Mutational analysis of a nanobody designed against a diazepam-binding inhibitor

The starting design was a 116-residue nanobody (VHH) modelled against the diazepam-binding inhibitor from Dothideomycetes. All structures and binding outcomes described here were computed, and none was measured.

Target sequence: MPSPAFETAWKESQQLDKKPTNDEMLDLYAYGKIAKQEEVKKPGLMDVYGKAKYNHWQKIVENGIHADEAEKKYIDLVSDLKTKYGFNG

Starting nanobody: QVQLVESGGGLVRTGGSLRLSCAASGSASWGYDTKWYRQAPGLQREWIATISSFGTIYYASSVEGRFTGSRENEETVYLYLNNLEPEDTAVYYCEVTHFLYGETYWGQGTQVTVSS

In silico complex, binder last:
């Protein structure tokens, strides 16, 4: 079960004052999936948007990032995004 | 809780135009992917457009060139319906899914009626 700190970061990421970049969004997605121990299914051939999410997640998994480390990276990323973009939660 | 408000439907003559809007408000301030669907009486619901949170817009071949999507802001998207024909008569729905959370929300739909 994810830690209280992760649950806080999960809720706070919803309240950024500006949209993160596509790469930052992909990091949040991938670290979130890994932290929750969820797999990303391979998308259909025509699903370009789903391919970006899947490929990014797969690369991070293949680099050996596991749930505990992904949780920490997610929390740290959200902290950075709050500073960069503002937070009104 | 995502709140969805669809609007802009109405009665229009063949060749006319309408602007539909889909406004999503709720727990998240960013990251909504919006899909537009329509359902004519007696037919299955048909996907017609996707306005992704990455900013890419995709269209079904049945509407490409006539319908144009746009994103006003993180919560609101538009679908411009041009050169409308009676066959475009349907209830138009938006479907909103958050990039991270994956849960899908549907609006109540807005009626578009195209008269000859």
């Amino acid at each position: 079960m994810p830690s209280p700190a992760f649950e806080t970061a999960w809720k706070e990421s919803q309240q950024l004052d500006k949209k993160p970049t596509n790469d930052e969004m992909l990091d949040l997605y991938a670290y979130g999936k890994i932290a929750k121990q969820e797999e990303v299914k391979k998308p259909g051939l025509m699903d370009v948007y789903g391919k970006a999410k899947y490929n990014h997640w797969q690369k991070i998994v293949e680099n050996g990032i596991h749930a505990d480390e992904a949780e920490k990276k997610y929390i740290d990323l959200v902290s950075d995004l709050k500073t960069k973009y503002g937070f009104n939660g | 809780q995502v709140q969805l408000v669809e609007s802009g439907g109405g009665l229009v003559r063949t060749g006319g135009s309408l602007r539909l809007s889909c406004a999503a408000s709720g727990s998240a301030s960013w990251g909504y992917d919006t899909k537009w669907y329509r359902q004519a009486p007696g037919l299955q619901r048909e996907w017609i457009a996707t306005i992704s949170s990455f900013g890419t817009i995709y269209y079904a071949s049945s509407v490409e060139g006539r319908f144009t999507g746009s994103r006003e802001n993180e919560e609101t998207v538009y679908l411009y319906l041009n050169n409308l024909e009676p066959e475009d008569t349907a209830v138009y729905y938006c479907e909103v899914t958050h990039f991270l959370y994956g849960e899908t929300y549907w609006g109540q739909g807005t009626q578009v009626t195209v008269s000859s």

Residues are numbered sequentially along each chain, not by an antibody scheme. The nanobody lay across the target's helices and a connecting loop. In CDR1, S27, A28 and S29 ran beside target Q14 to L16, while W30 rested against target S13, L16, K19, P20, M25 and L28. Binder D33, S52, S53 and F54 gathered around target Y49. In CDR3, F99 and L100 covered the surface around target Y29, and Y101 reached target W10, S13 and Q14. Each variant was made from, and compared with, the best design so far, termed the parent.

1. The first variant was S27N+F54L+F99M. S27 had hydrogen-bonded to target Q14 and Q15. F54 in CDR2 and F99 in CDR3 had shared target M25, L26 and Y49, with F99 also reaching target Y29 and K53. Predicted affinity rose, and this variant became the parent. L54 kept the packing and added a backbone hydrogen bond to target N22, while framework E74 formed a salt bridge with target K19. These gains may have outweighed the reduced contacts of N27 and M99, although no mutation could be credited individually.

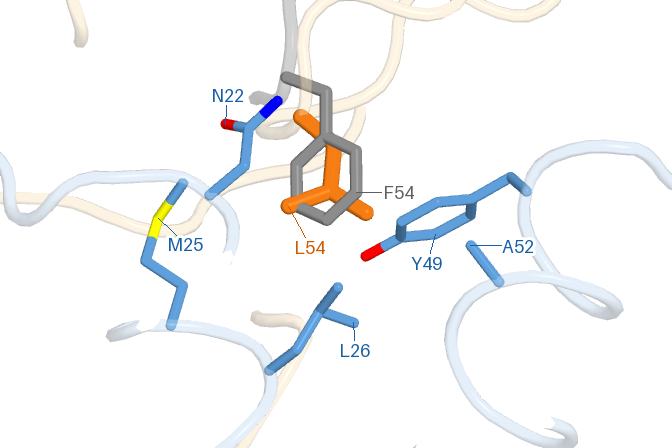
F54L is shown with the old side chain in gray, the new one in orange, and target N22, M25, L26, Y49 and A52 in blue. These views use one predicted model apiece and draw its polar contacts as dashes; the text goes by what most predictions agree on, which may be fewer bonds.

2. Y58D replaced a CDR2 tyrosine that had hydrogen-bonded to target D47. The variant came out ahead in the prediction and was carried forward. D58 sat near the like charge of target D47, which would ordinarily be unfavorable, and binder M99 gained contact with target Y29. The local contacts did not explain the improvement.

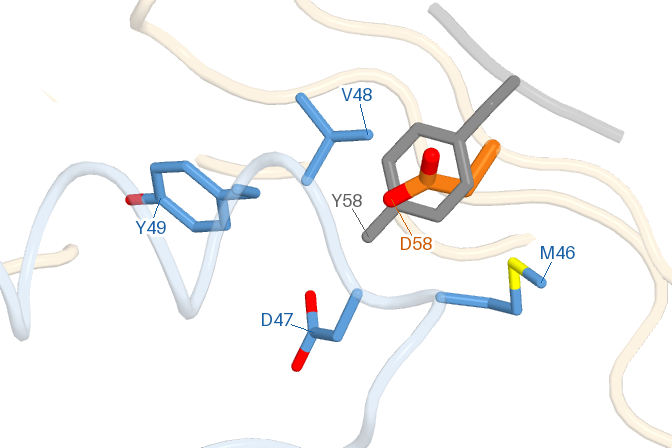
Y58D is shown beside target M46, D47, V48 and Y49.

3. W30Y+S52F+S53Q altered CDR1 and CDR2. W30 had bonded to the backbone of target S13 and lain among target L16, K19, P20, M25 and L28; S52 had touched target Y49, and the S53 backbone had bonded to target K19. Predicted affinity fell sharply. The nanobody could not be placed reliably on the target. Shrinking the ring at position 30 and crowding CDR2 were both plausible causes.

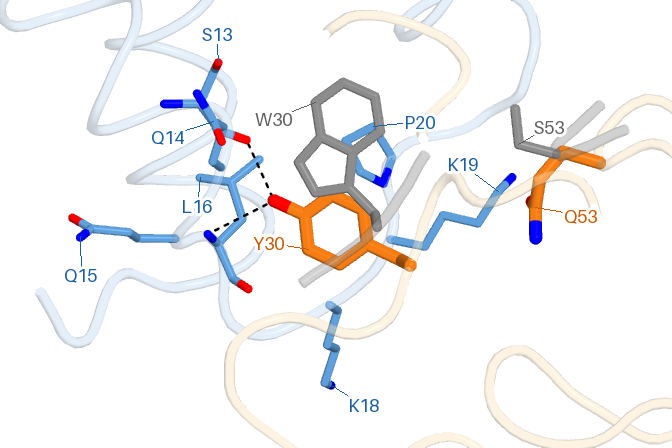
W30Y+S53Q is shown with target S13, Q14, L16, K19 and P20.

4. In S29F+S52Y+S53D, the same CDR2 serines changed along with S29, which had hydrogen-bonded to the backbone of target Q14 and L16. This variant came out far behind in the prediction. Although D53 formed a salt bridge with target K19 and Y52 still met target Y49, F29 made no lasting contact, and its CDR1 neighbors lost contacts with target S13, Q14 and Q15. A bulky ring may have displaced this closely fitted loop, though the CDR2 mutations could also have contributed.

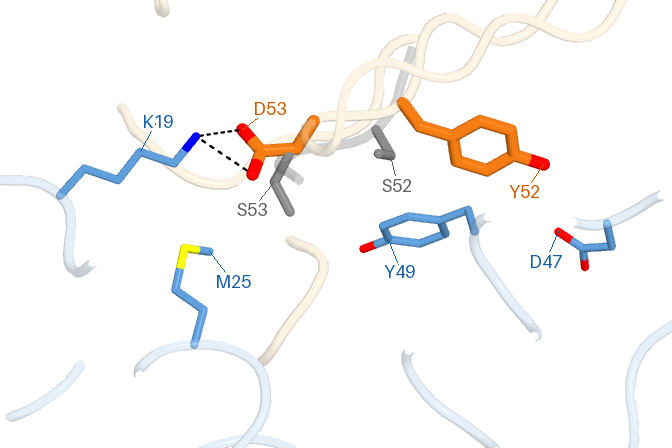
S52Y+S53D appears with target K19, M25, D47 and Y49.

5. H98Y enlarged a CDR3 residue that had made no consistent contact with the target. The mutation was expected to reduce affinity greatly. Y98 settled against target Q14, while binder Y101 lost both its packing there and its hydrogen bond to target S13. The new ring may have disturbed the seating of CDR3 by competing with its neighbor for space.

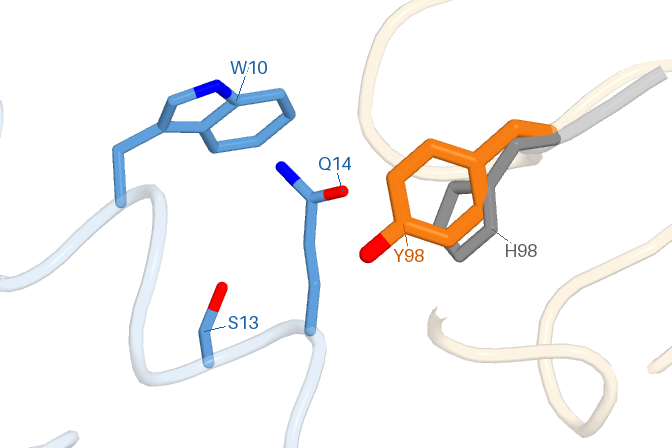
H98Y is shown near target W10, S13 and Q14.

6. N27E+A28L changed adjacent CDR1 residues: the N27 backbone had bonded to target Q15, and A28 had rested on target Q14. Predicted affinity was essentially unchanged, and the parent was retained. Neither new residue engaged the target steadily, and binder S29 lost its bonds to the target backbone. The contacts did not explain why these losses cost so little.

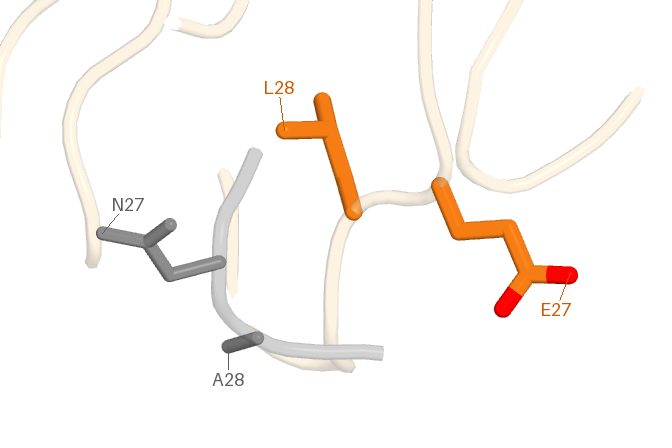
N27E+A28L is shown with the old binder laid onto the new pose and no target residue close enough to be drawn.

7. S52Y+Y101N combined mutations in CDR2 and CDR3. S52 had touched target Y49, and Y101 had lain against target W10 and Q14 while bonding to target S13. The variant came out behind in the prediction. Y52 stayed on target Y49 and N101 bonded to target Q14, but binder T56 and M99 lost contact with target V48 and Y29, respectively. Added bulk at position 52 may have shifted the fit, an effect that could not be separated from that of Y101N.

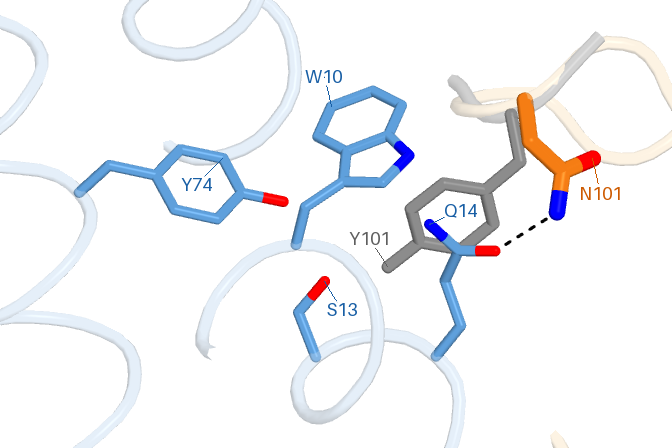
Y101N is drawn with target W10, S13, Q14 and Y74.

8. L100Y replaced a CDR3 leucine nestled against target W10, L28 and Y29. Predicted affinity fell steeply. Y100 reached target G32 and Y74 but left target L28, and binder M99 lost contact with target Y29. This nonpolar site apparently suited a compact, branched side chain better than a longer ring ending in a hydroxyl.

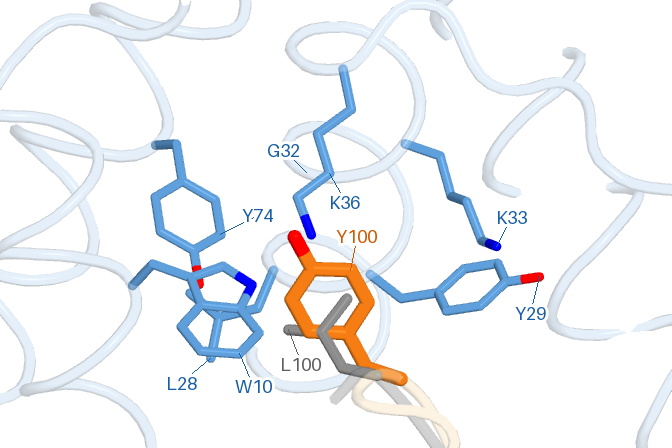
L100Y is shown among target W10, L28, Y29, G32 and Y74.

9. L54H changed the CDR2 leucine that had contacted target N22, M25, L26 and Y49. The prediction placed this variant far behind the parent. H54 still touched target N22 and Y49, but the backbone bond to the former was gone, as was the packing against target M25 and L26. The polar imidazole was probably a poor partner for those hydrophobic side chains, which both leucine and phenylalanine had covered.

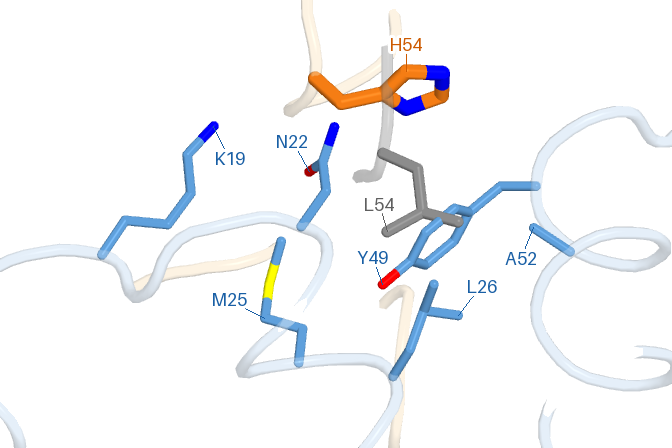
L54H appears beside target N22, M25, L26 and Y49.

10. M99F+Y101S restored the original residue at one CDR3 position and shortened another. M99 had touched target M25 and Y29, and Y101 had engaged target W10, S13 and Q14. The pair was expected to enhance affinity, and the variant became the parent. F99 spread across target M25, L26, Y29, Y49 and K53 and made a backbone hydrogen bond to that lysine. S101 only grazed target W10, while binder W30 and H98 gained contact with target Q14. Broader aromatic packing was a likely benefit, though neither mutation was tested alone.

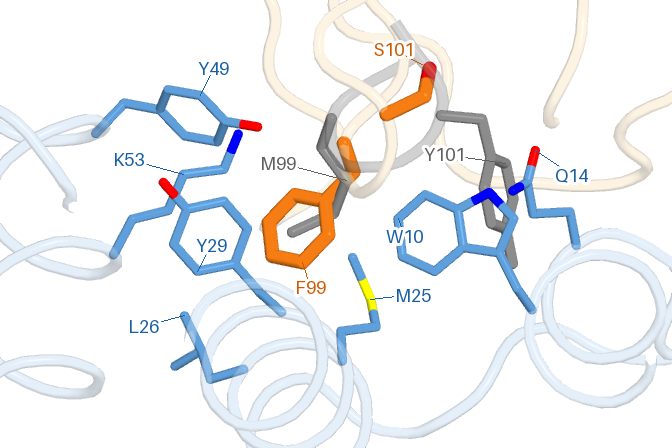
M99F+Y101S is shown with target W10, Q14, M25, L26, Y29, Y49 and K53.

11. D33S+F99R replaced the CDR1 aspartate that had hydrogen-bonded to target Y49, together with the phenylalanine spanning the adjacent patch. A large fall in predicted affinity followed. No dependable binding arrangement emerged. Arginine would plausibly be ill suited to a largely nonpolar surface bordered by the positive target K53, and removing the aspartate may have added to the cost.

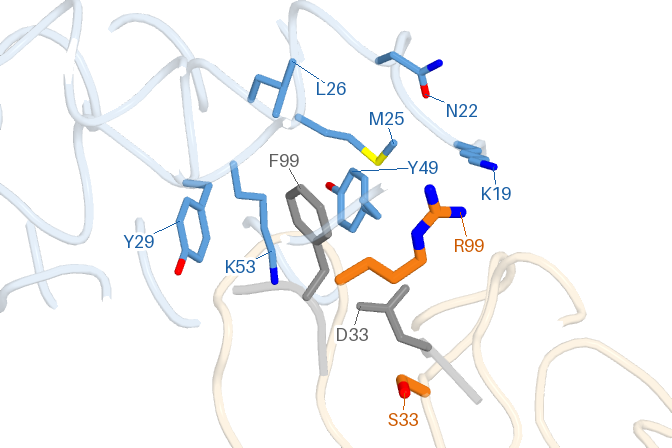
D33S+F99R is drawn with target M25, L26, Y29, Y49 and K53.

12. N27S+A28I altered two CDR1 residues that by now only brushed the target around Q14 and Q15. Predicted affinity fell. S27 remained peripheral and I28 packed against target Q14, but binder S29 lost its packing with target Q15, and binder F99 its bond to target K53. The branched isoleucine may have nudged the binder out of position, although the contacts gave no firm explanation.

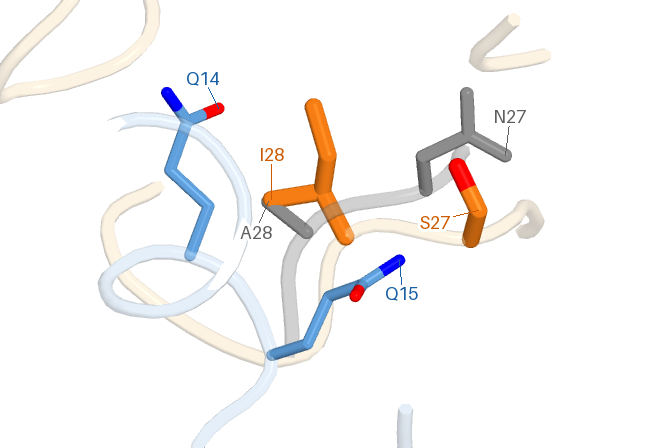
N27S+A28I is shown next to target Q14 and Q15.

13. F99W+S101I enlarged two CDR3 residues. F99 had covered the patch around target M25 and Y29, whereas S101 had scarcely reached target W10. The variant came out far behind in the prediction. W99 kept the same packing partners and bonded to the backbone of target M25, and I101 met target Q14. However, binder L54 lost target L26, and binder W30 and H98 lost target Q14. Either larger side chain may have gained its contacts at its neighbors' expense.

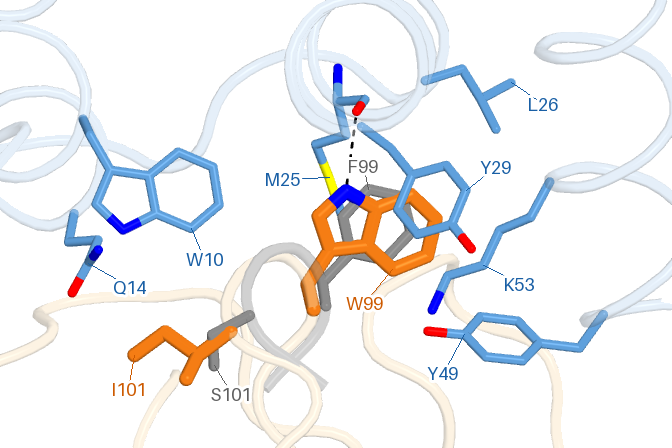
F99W+S101I appears with target W10, Q14, M25, L26, Y29 and Y49.

14. W30M replaced the CDR1 tryptophan that had bonded to the backbone of target S13 and packed against target S13, Q14, K19, P20, M25 and L28. This mutation was expected to reduce affinity. M30 retained only target P20, M25 and L28. Methionine preserved some hydrophobic contact, but probably could not substitute for the breadth of the indole or its hydrogen-bond donor.

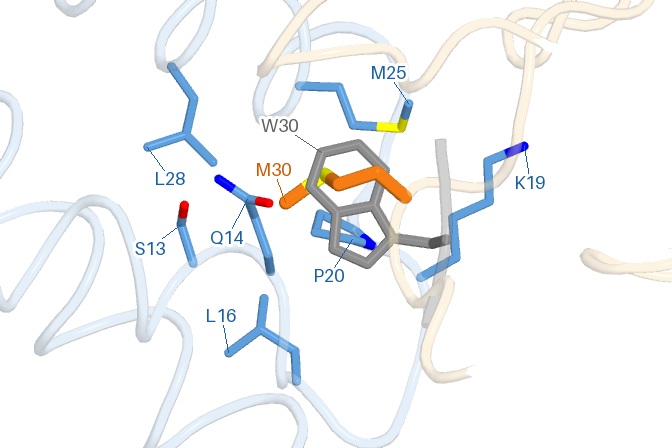
W30M is shown among target S13, Q14, L16, K19, P20, M25 and L28.

15. S29N+T56Q changed the CDR1 serine bonded to the backbone of target Q14 and L16, and a CDR2 threonine in marginal contact with target Y49. The prediction was about level, so the parent stayed. N29 kept the backbone pairing with target Q14 and bonded to the backbone of target Q15 and L16, while Q56 merely skimmed target V48. Asparagine, also small and polar, appeared able to fill the role of serine.

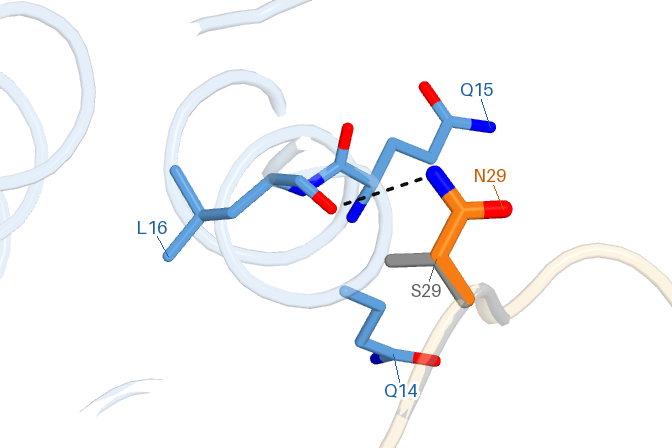
S29N is drawn alongside target Q14, Q15 and L16.

16. S52G removed a CDR2 side chain that had leaned on target Y49. Predicted affinity hardly moved, and the mutation was not carried forward. G52 made little contact, but binder S53 gained a hydrogen bond to target Y49. Either the serine at position 52 contributed little or its neighbor compensated.

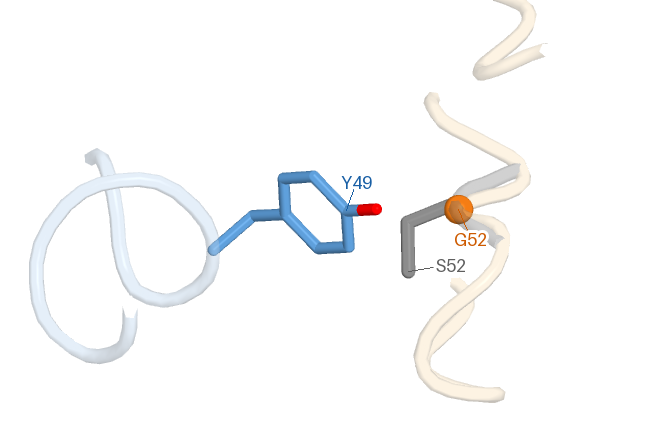
S52G is shown beside target Y49.

17. In D33S+H98D, the residues replaced were the CDR1 aspartate bonded to target Y49 and the CDR3 histidine resting on target Q14. The variant came out behind in the prediction. S33 touched target Y49 without bonding to it, D98 found no stable partner, and binder S29 lost its bonds to target Q14. The missing interaction at either mutated site could have accounted for the decline.

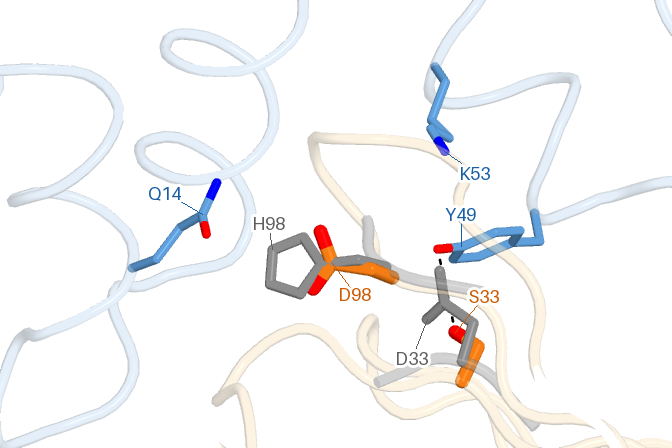
D33S+H98D appears with target Q14, Y49 and K53.

The best design overall was variant 10, which came out far ahead of the starting design in the prediction and had a confidently modelled interface. It carried S27N+F54L+Y58D+Y101S, position 99 having returned to phenylalanine.

Final nanobody: QVQLVESGGGLVRTGGSLRLSCAASGNASWGYDTKWYRQAPGLQREWIATISSLGTIDYASSVEGRFTGSRENEETVYLYLNNLEPEDTAVYYCEVTHFLSGETYWGQGTQVTVSS

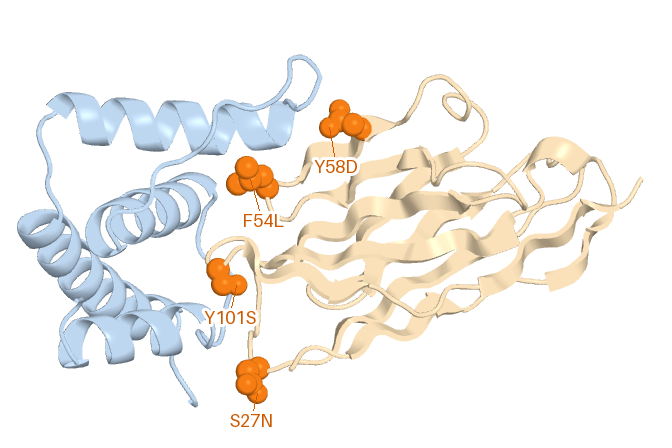
The whole final complex is shown with the target in pale blue, the binder in pale orange, and side chains that differ from the start as orange spheres.

Against this target, the predictions favored closely sized hydrophobic side chains at four binder positions. W30 joined the target loop at K19 and P20 to the helical residues M25 and L28, while bonding to the backbone of target S13. L54 and F99 shared target M25, L26 and Y49, and L100 fitted against target W10, L28 and Y29. Single mutations supported tryptophan over methionine at position 30, leucine over histidine at 54, and leucine over tyrosine at 100. The preference for phenylalanine at 99 rested on combined mutations.

Around this core, the predictions favored retaining modest polar residues on the binder: serine or asparagine at 29 to meet the target backbone, aspartate at 33 for target Y49, and histidine at 98 beside target Q14. Small residues sufficed at binder positions 52 and 101, and aspartate was preferred to tyrosine at 58 for reasons that remained unclear.

The predictions argued against polarity at binder position 54 and against tyrosine at 98 or 100. Less directly, they disfavored aromatic residues at 29 or 52 and arginine or tryptophan at 99. A new hydrogen bond or salt bridge did not by itself raise predicted affinity, and several variants that gained one fell behind while losing neighboring contacts.